The binder covered a patch of isopentenyl-diphosphate delta-isomerase, from the Patescibacteria group, made of one helix and the loops around it. Hydrophobic and aromatic side chains lay in the middle of this surface, with charged ones along its edges.

Target sequence: MTEKQVVLVDKDDRQIGVMGKLAAHQGKGTLHRAISVLLYRIRNGETEILLQKRGKEKPLWPLFWTNTICTHPRDGETYVDCALRRLIEEMGIFFKKEDLNFVFRLKYHTQYDEEFSEYELDSVFVGQWDEDVSVDHNEVDSYLWMEIGRLIQDLHQSPGKYTPWFLTIMEHPRTKTMFNKKTI

Starting minibinder, 68 residues: MEKIVKKLRGLDLEEFLEELKKLGLVDMSERQAERMYAFLKSYKKYNEEELESIIEGFIRNYRRRRRR

Co-folded model of the target and the binder:
Amino acid sequence: MTEKQVVLVDKDDRQIGVMGKLAAHQGKGTLHRAISVLLYRIRNGETEILLQKRGKEKPLWPLFWTNTICTHPRDGETYVDCALRRLIEEMGIFFKKEDLNFVFRLKYHTQYDEEFSEYELDSVFVGQWDEDVSVDHNEVDSYLWMEIGRLIQDLHQSPGKYTPWFLTIMEHPRTKTMFNKKTI
Amino acid sequence: MEKIVKKLRGLDLEEFLEELKKLGLVDMSERQAERMYAFLKSYKKYNEEELESIIEGFIRNYRRRRRR
């Protein structure tokens, strides 16, 4: 019965313990460390975001569209090392750590159902990728490159397709500044 | 029989690119292959068994991407 653990944190991202991954998501949830990565590419002058559709066996938000990866650093794992590892494992991407850029951190609390919630201190990183993707279909249903204008429109028109944290990340001022047409 | 990570880490870049062809990864772009090489040469956080699992998983997923 191997149980994956998450790192428990205070509001300042200081480690205060570890907890089983499932236990940390039960009920109202326990605040734990998370990382989100948004990878983008430029095609014909347009910015496209790499999305994943969560695998059907995920206990929370299966088959919802979300950012490139979202995961939990292990005890003793840096944010960047975690991102590098999971980009390979989930998306088949060998990313260069110098190309990941921290953008912002946010705390979010969202209830999935009566039994489970997400309660995370989520550090958001952005990077550029324009090569192959090879997903692990045990964890990822599929992937999609979506032009950012179309993505923003679809988030407004069909928000139910997307995880709550992805909606929050894409509405965040720092994300909007990062992908504003004048900034890109 | 040989652990793939230990073998790959022992190669220079040219030998590594040739070994990728033998593993059926010939369609991988040179840029992606060089990033994989750099990862294997510099990555010291995880033990060899964990790295082996990561790399074997990647090879399986990459090959499946080519098949239907």

Every structure and outcome here was computed, and none rests on a binding measurement.

At the start, the binder's third and fourth helices covered the target's I88, F94 and W129. The loop between those helices reached the target's E77, D81 and R85, while the binder's tail end lay along the target loop from D132 to H137. All mutations below were made in the binder.

## Mutant 1: I54H, Y62T, R65H

With I54H, Y62T and R65H, the modelled interface deteriorated sharply, leaving no reliable pose. In the fourth helix, I54 had rested against the target's R85, I88 and E89, R65 had formed a salt bridge with its D132, and Y62 had only grazed the surface. A polar histidine may fit poorly where isoleucine sat, though the three effects could not be separated.

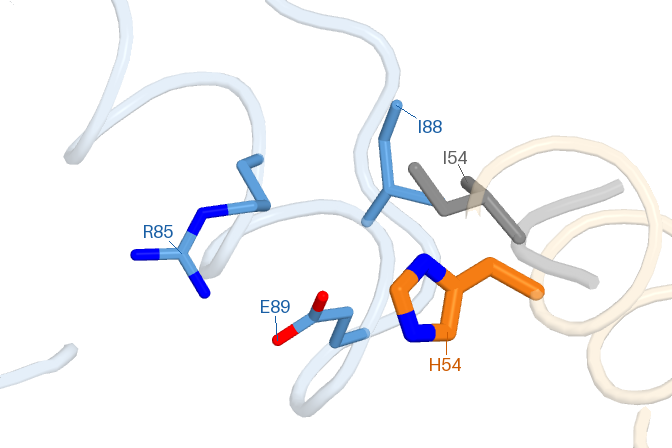
I54H beside the target's R85, I88 and E89, with the old side chain in gray, the new one in orange and target residues in blue. Only one of the repeated predictions is pictured each time, with dashes for its possible hydrogen bonds; only those that persist from model to model count as bonds in the text.

## Mutant 2: Q32N, N61I, R65H

Q32N, N61I and R65H came out behind the starting design in the prediction. In the third helix, N32 kept a hydrogen bond to the target's G92 backbone and added bonds to its F94 backbone and D132. However, I61 lost touch with the target's V135, H65 gave up the salt bridge to D132, and the binder's K45 lost its bridge to D81. The new hydrogen bonds apparently did not make up for these losses.

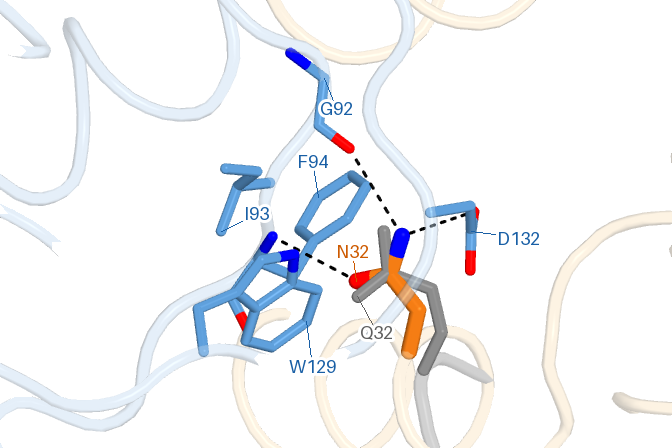
Q32N with the target's G92, I93, F94, W129 and D132.

## Mutant 3: R35K, M36E, Y43L

The combination of R35K, M36E and Y43L fell far behind, and the binder could not be placed with confidence. R35 and M36, in the third helix, had both leaned on the target's F94, while Y43 in the loop had only brushed its D81. Burying glutamate against an aromatic ring is costly, which made M36E a plausible culprit.

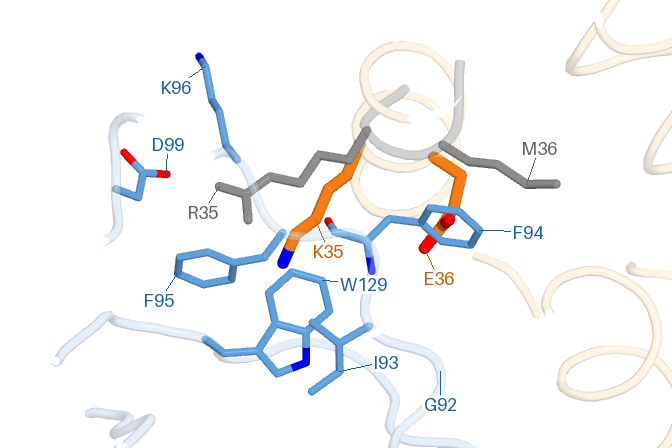
R35K and M36E, laid onto the earlier pose, near the target's F94, K96, D99 and W129.

## Mutant 4: M36F, E50D, I55L

The modelled interface deteriorated with M36F, E50D and I55L. F36 and L55 still touched the target's F94, as their predecessors had. The shorter D50, in the fourth helix, lost the salt bridge to the target's R74, and the binder's K45 lost its bridge to D81. Weaker charge pairing or a changed fit around F94 could have been responsible.

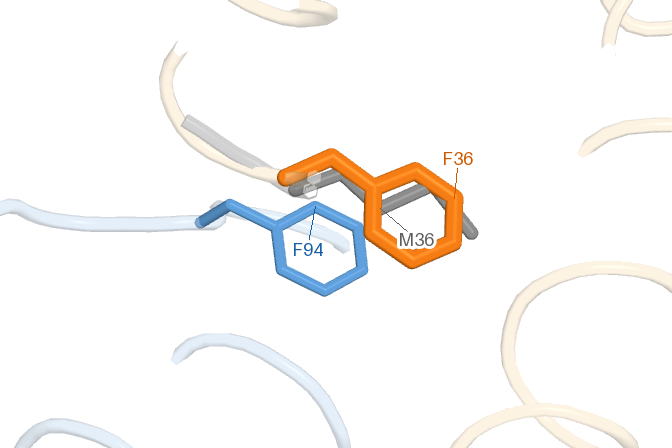
M36F beside the target's F94.

## Mutant 5: M36D, F39Y, E50Y

M36D, F39Y and E50Y put the design far behind, without a dependable pose. M36 and F39 had formed a nonpolar cover over the target's F94, with F39 also reaching its I88. Aspartate probably suited that setting badly, and tyrosine at position 50 removed the charge that had paired with the target's R74.

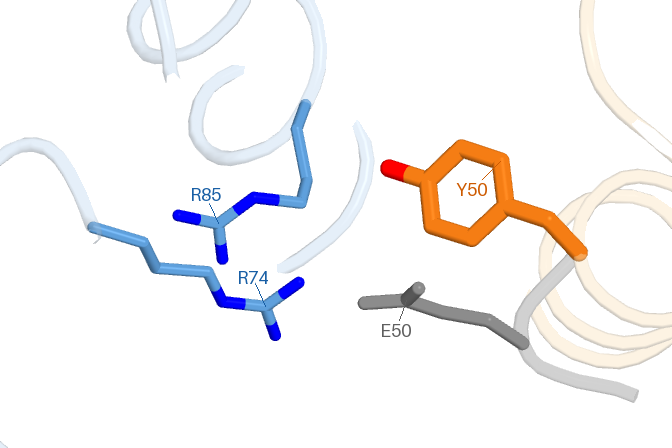
E50Y, laid onto the earlier pose, near the target's R74 and R85.

## Mutant 6: Q32R, R35L, R68Q

With Q32R, R35L and R68Q, the modelled interface improved, and this became the best design so far. R32 kept the hydrogen bond to the target's G92 backbone and stretched along W129, D132 and V133 to bond with S134. L35 gave up arginine's salt bridge to the target's D99 but nestled against F94, K96 and W129. The binder's R31 lost its bridge to D130, and position 68 stayed clear of the target.

Longer polar reach at position 32 and a nonpolar side chain beside the aromatic rings both made chemical sense, although neither was tested alone. All three mutations were carried forward.

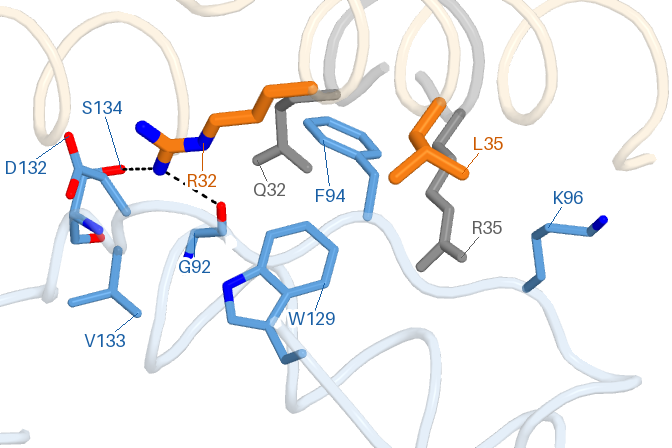
Q32R and R35L among the target's G92, F94, K96, W129 and D132 to S134.

## Mutant 7: Y37F, F39Y, R64E

Y37F, F39Y and R64E left the prediction about level with the best design so far, and were not kept. Y39 met the target's I88 and F94 just as phenylalanine had, suggesting room for a hydroxyl. Positions 37 and 64 had no lasting target contact before or after.

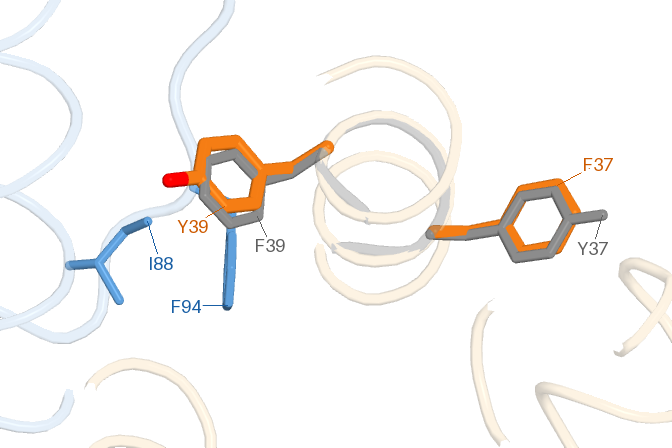
F39Y and Y37F, shown with the target's I88 and F94.

## Mutant 8: F39M, Y46L, N61D

The design came out far behind with F39M, Y46L and N61D, and no trustworthy pose emerged. The loop residue Y46 had hydrogen-bonded to the target's E77 and D81 backbone while lying against R85, and leucine has no hydroxyl to offer. M39 removed a ring from the hydrophobic center, and D61 put a negative charge where asparagine had touched the target's D136. Any of these could have contributed.

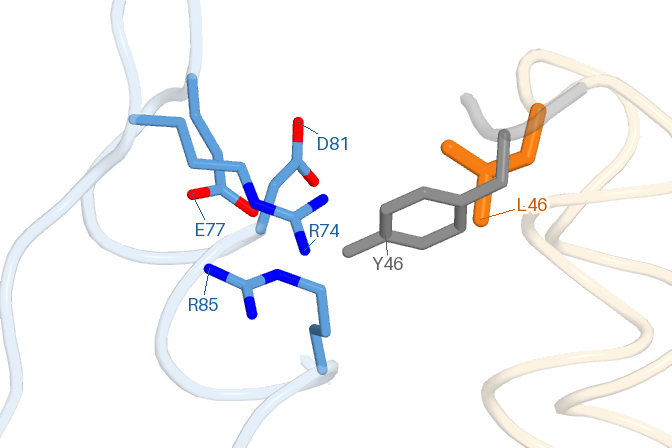
Y46L, laid onto the earlier pose, with the target's R74, E77, D81 and R85.

## Mutant 9: D27G, R32Q, Y43N

D27G, R32Q and Y43N brought a large deterioration in the modelled interface, along with a different pose. Q32 merely skimmed the target's I88, E89 and F94, and N43 lost the hydrogen bond that tyrosine had by then formed with its D81. Position 27 remained off the interface. Glutamine 32 had supported the original pose in the starting design, so its return was probably not the whole explanation.

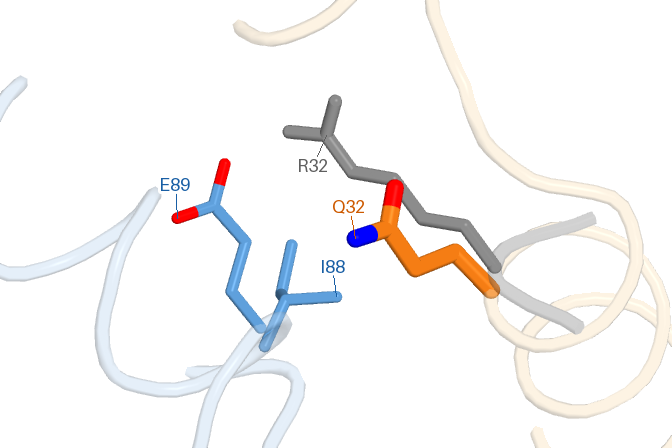
R32Q near the target's I88 and E89, with the old binder laid onto the new pose.

## Mutant 10: E56R, R64E, R65S

E56R, R64E and R65S came out ahead in the prediction and were carried forward as the best design so far. None of these fourth-helix positions had been in steady contact with the target in mutant 6. Now the small S65 settled against the target's S134, which the binder's N61 also reached, and the binder's R32 gained contact with E131. Serine may have allowed a closer fit to this loop. R56 and E64 stayed away from the target, so contacts could not explain any part they played.

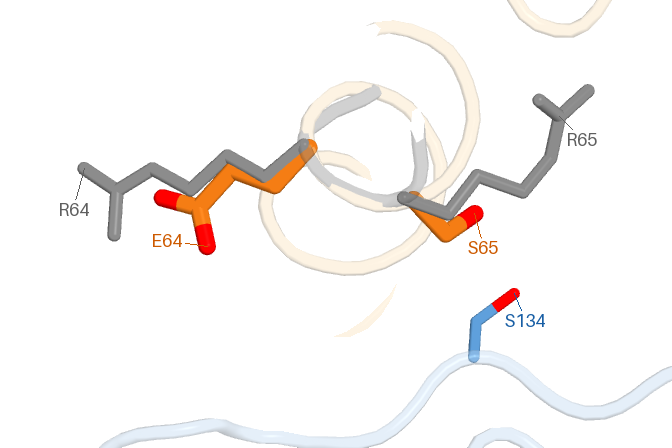
R65S and R64E, shown with the target's S134.

## Mutant 11: Y43R, E50D, Y62R

After Y43R, E50D and Y62R, the modelled interface deteriorated greatly. R43 and R62 made salt bridges with the target's D81 and D132, respectively, and this time D50 kept the bridge to R74. But the snug contact of Y43 with the target's D81 and L84 vanished, as did the binder's Y46 bond to the D81 backbone and its S65 contact with S134. Close fit may have mattered more here than extra charge pairs.

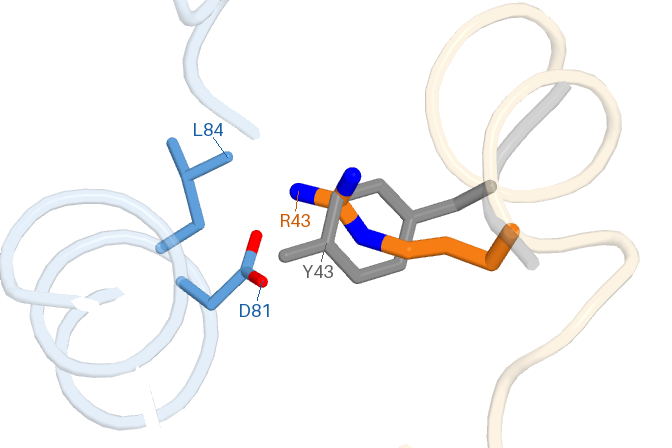
Y43R beside the target's D81 and L84.

## Mutant 12: R31K, F39Y, S42E

R31K, F39Y and S42E made essentially no difference to the prediction and were not retained. These third-helix changes preserved the contacts: K31 lay against the target's E131 as arginine had, Y39 still covered its I88 and F94, and position 42 stayed out of reach.

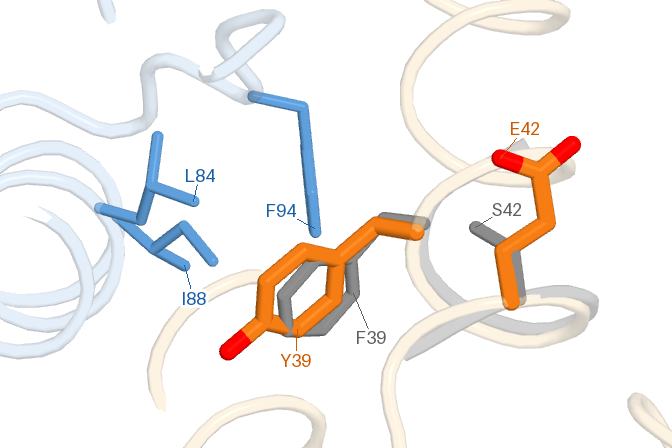
F39Y and S42E, shown with the target's L84, I88 and F94.

## Mutant 13: R31K, F39Y, Y62F

R31K and F39Y, now joined by Y62F, came out far behind. K31 ended up near the target's positively charged K96, Y39 lost F94, and F62 no longer even grazed S134. The first two mutations had been tolerated in mutant 12, so suspicion fell on Y62F, although S42E was also absent here. The faint contacts of Y62 did not explain so large an effect.

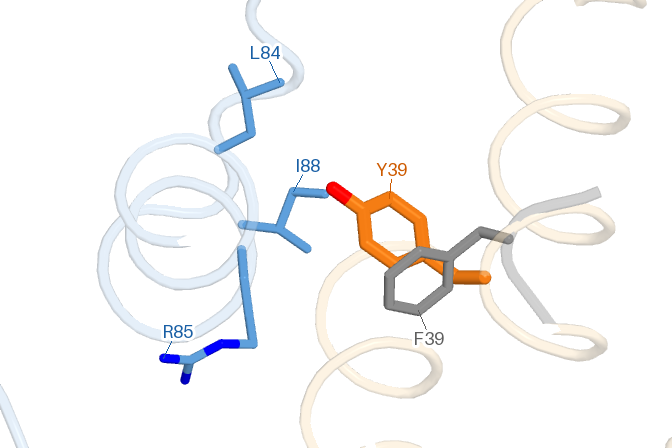
F39Y with the target's L84, R85 and I88, the old binder laid onto the new pose.

## Mutant 14: S29T, L35V, M36V

A steep decline in the modelled interface followed S29T, L35V and M36V. The loop residue T29 kept serine's hydrogen bond to the target's E131, and the binder's R31 gained salt bridges to D130 and E131. Both valines touched the target's F94, but V35 no longer reached K96 or W129, and the binder's R32 lost its bond to S134. Valine is short and less suited to helices, so it may have underfilled the center.

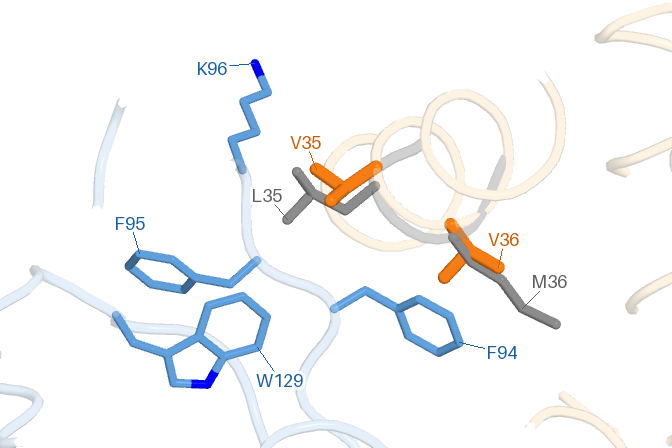
L35V and M36V with the target's F94, F95, K96 and W129.

## Mutant 15: R31V, I54L, N61I

R31V, I54L and N61I finished far behind in the prediction, with the binder's placement uncertain. R31 had lain against the target's E131, and N61 along its S134 to D136, so nonpolar side chains may have suited these polar edges poorly. Leucine also changed the shape that I54 had presented to the target's R85, I88 and E89. No single cause could be picked out.

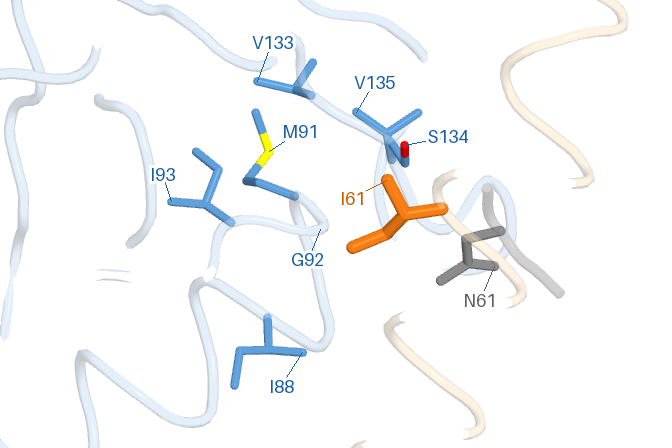
N61I, laid onto the earlier pose, near the target's I88, M91 to I93 and V133 to V135.

## What the target wants

The best design overall was mutant 10, carrying Q32R, R35L, E56R, R64E, R65S and R68Q. It came out far ahead of the start, with a confidently predicted interface.

Final sequence: MEKIVKKLRGLDLEEFLEELKKLGLVDMSERRAELMYAFLKSYKKYNEEELESIIRGFIRNYRESRRQ

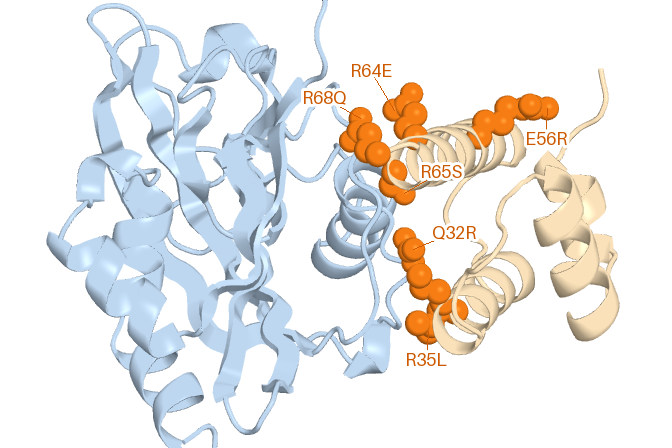
The final complex, with the target in pale blue, the binder in pale orange and side chains that differ from the start as orange spheres.

The predictions favored a well-filled nonpolar center, with the binder's L35, M36, F39, I54, I55 and F58 covering the target's I88, F94 and W129. Tyrosine could be tolerated at position 39. Every mutant that replaced M36 or I54 came out behind, though always alongside other changes.

Around that center, the predictions favored polar side chains that fitted closely. At one edge, the binder's Y43, K45 and Y46 met the target's G76 to R85 stretch, and E50 paired with R74. At the other, the binder's S29, R31, long R32, N61 and small S65 followed the target's E131 to D136 loop. Y62 also looked worth keeping, for reasons its contacts did not reveal.

The predictions argued against acidic or undersized residues beside the target's F94, against isoleucine at binder position 61, and against trading well-seated tyrosines for extra salt bridges.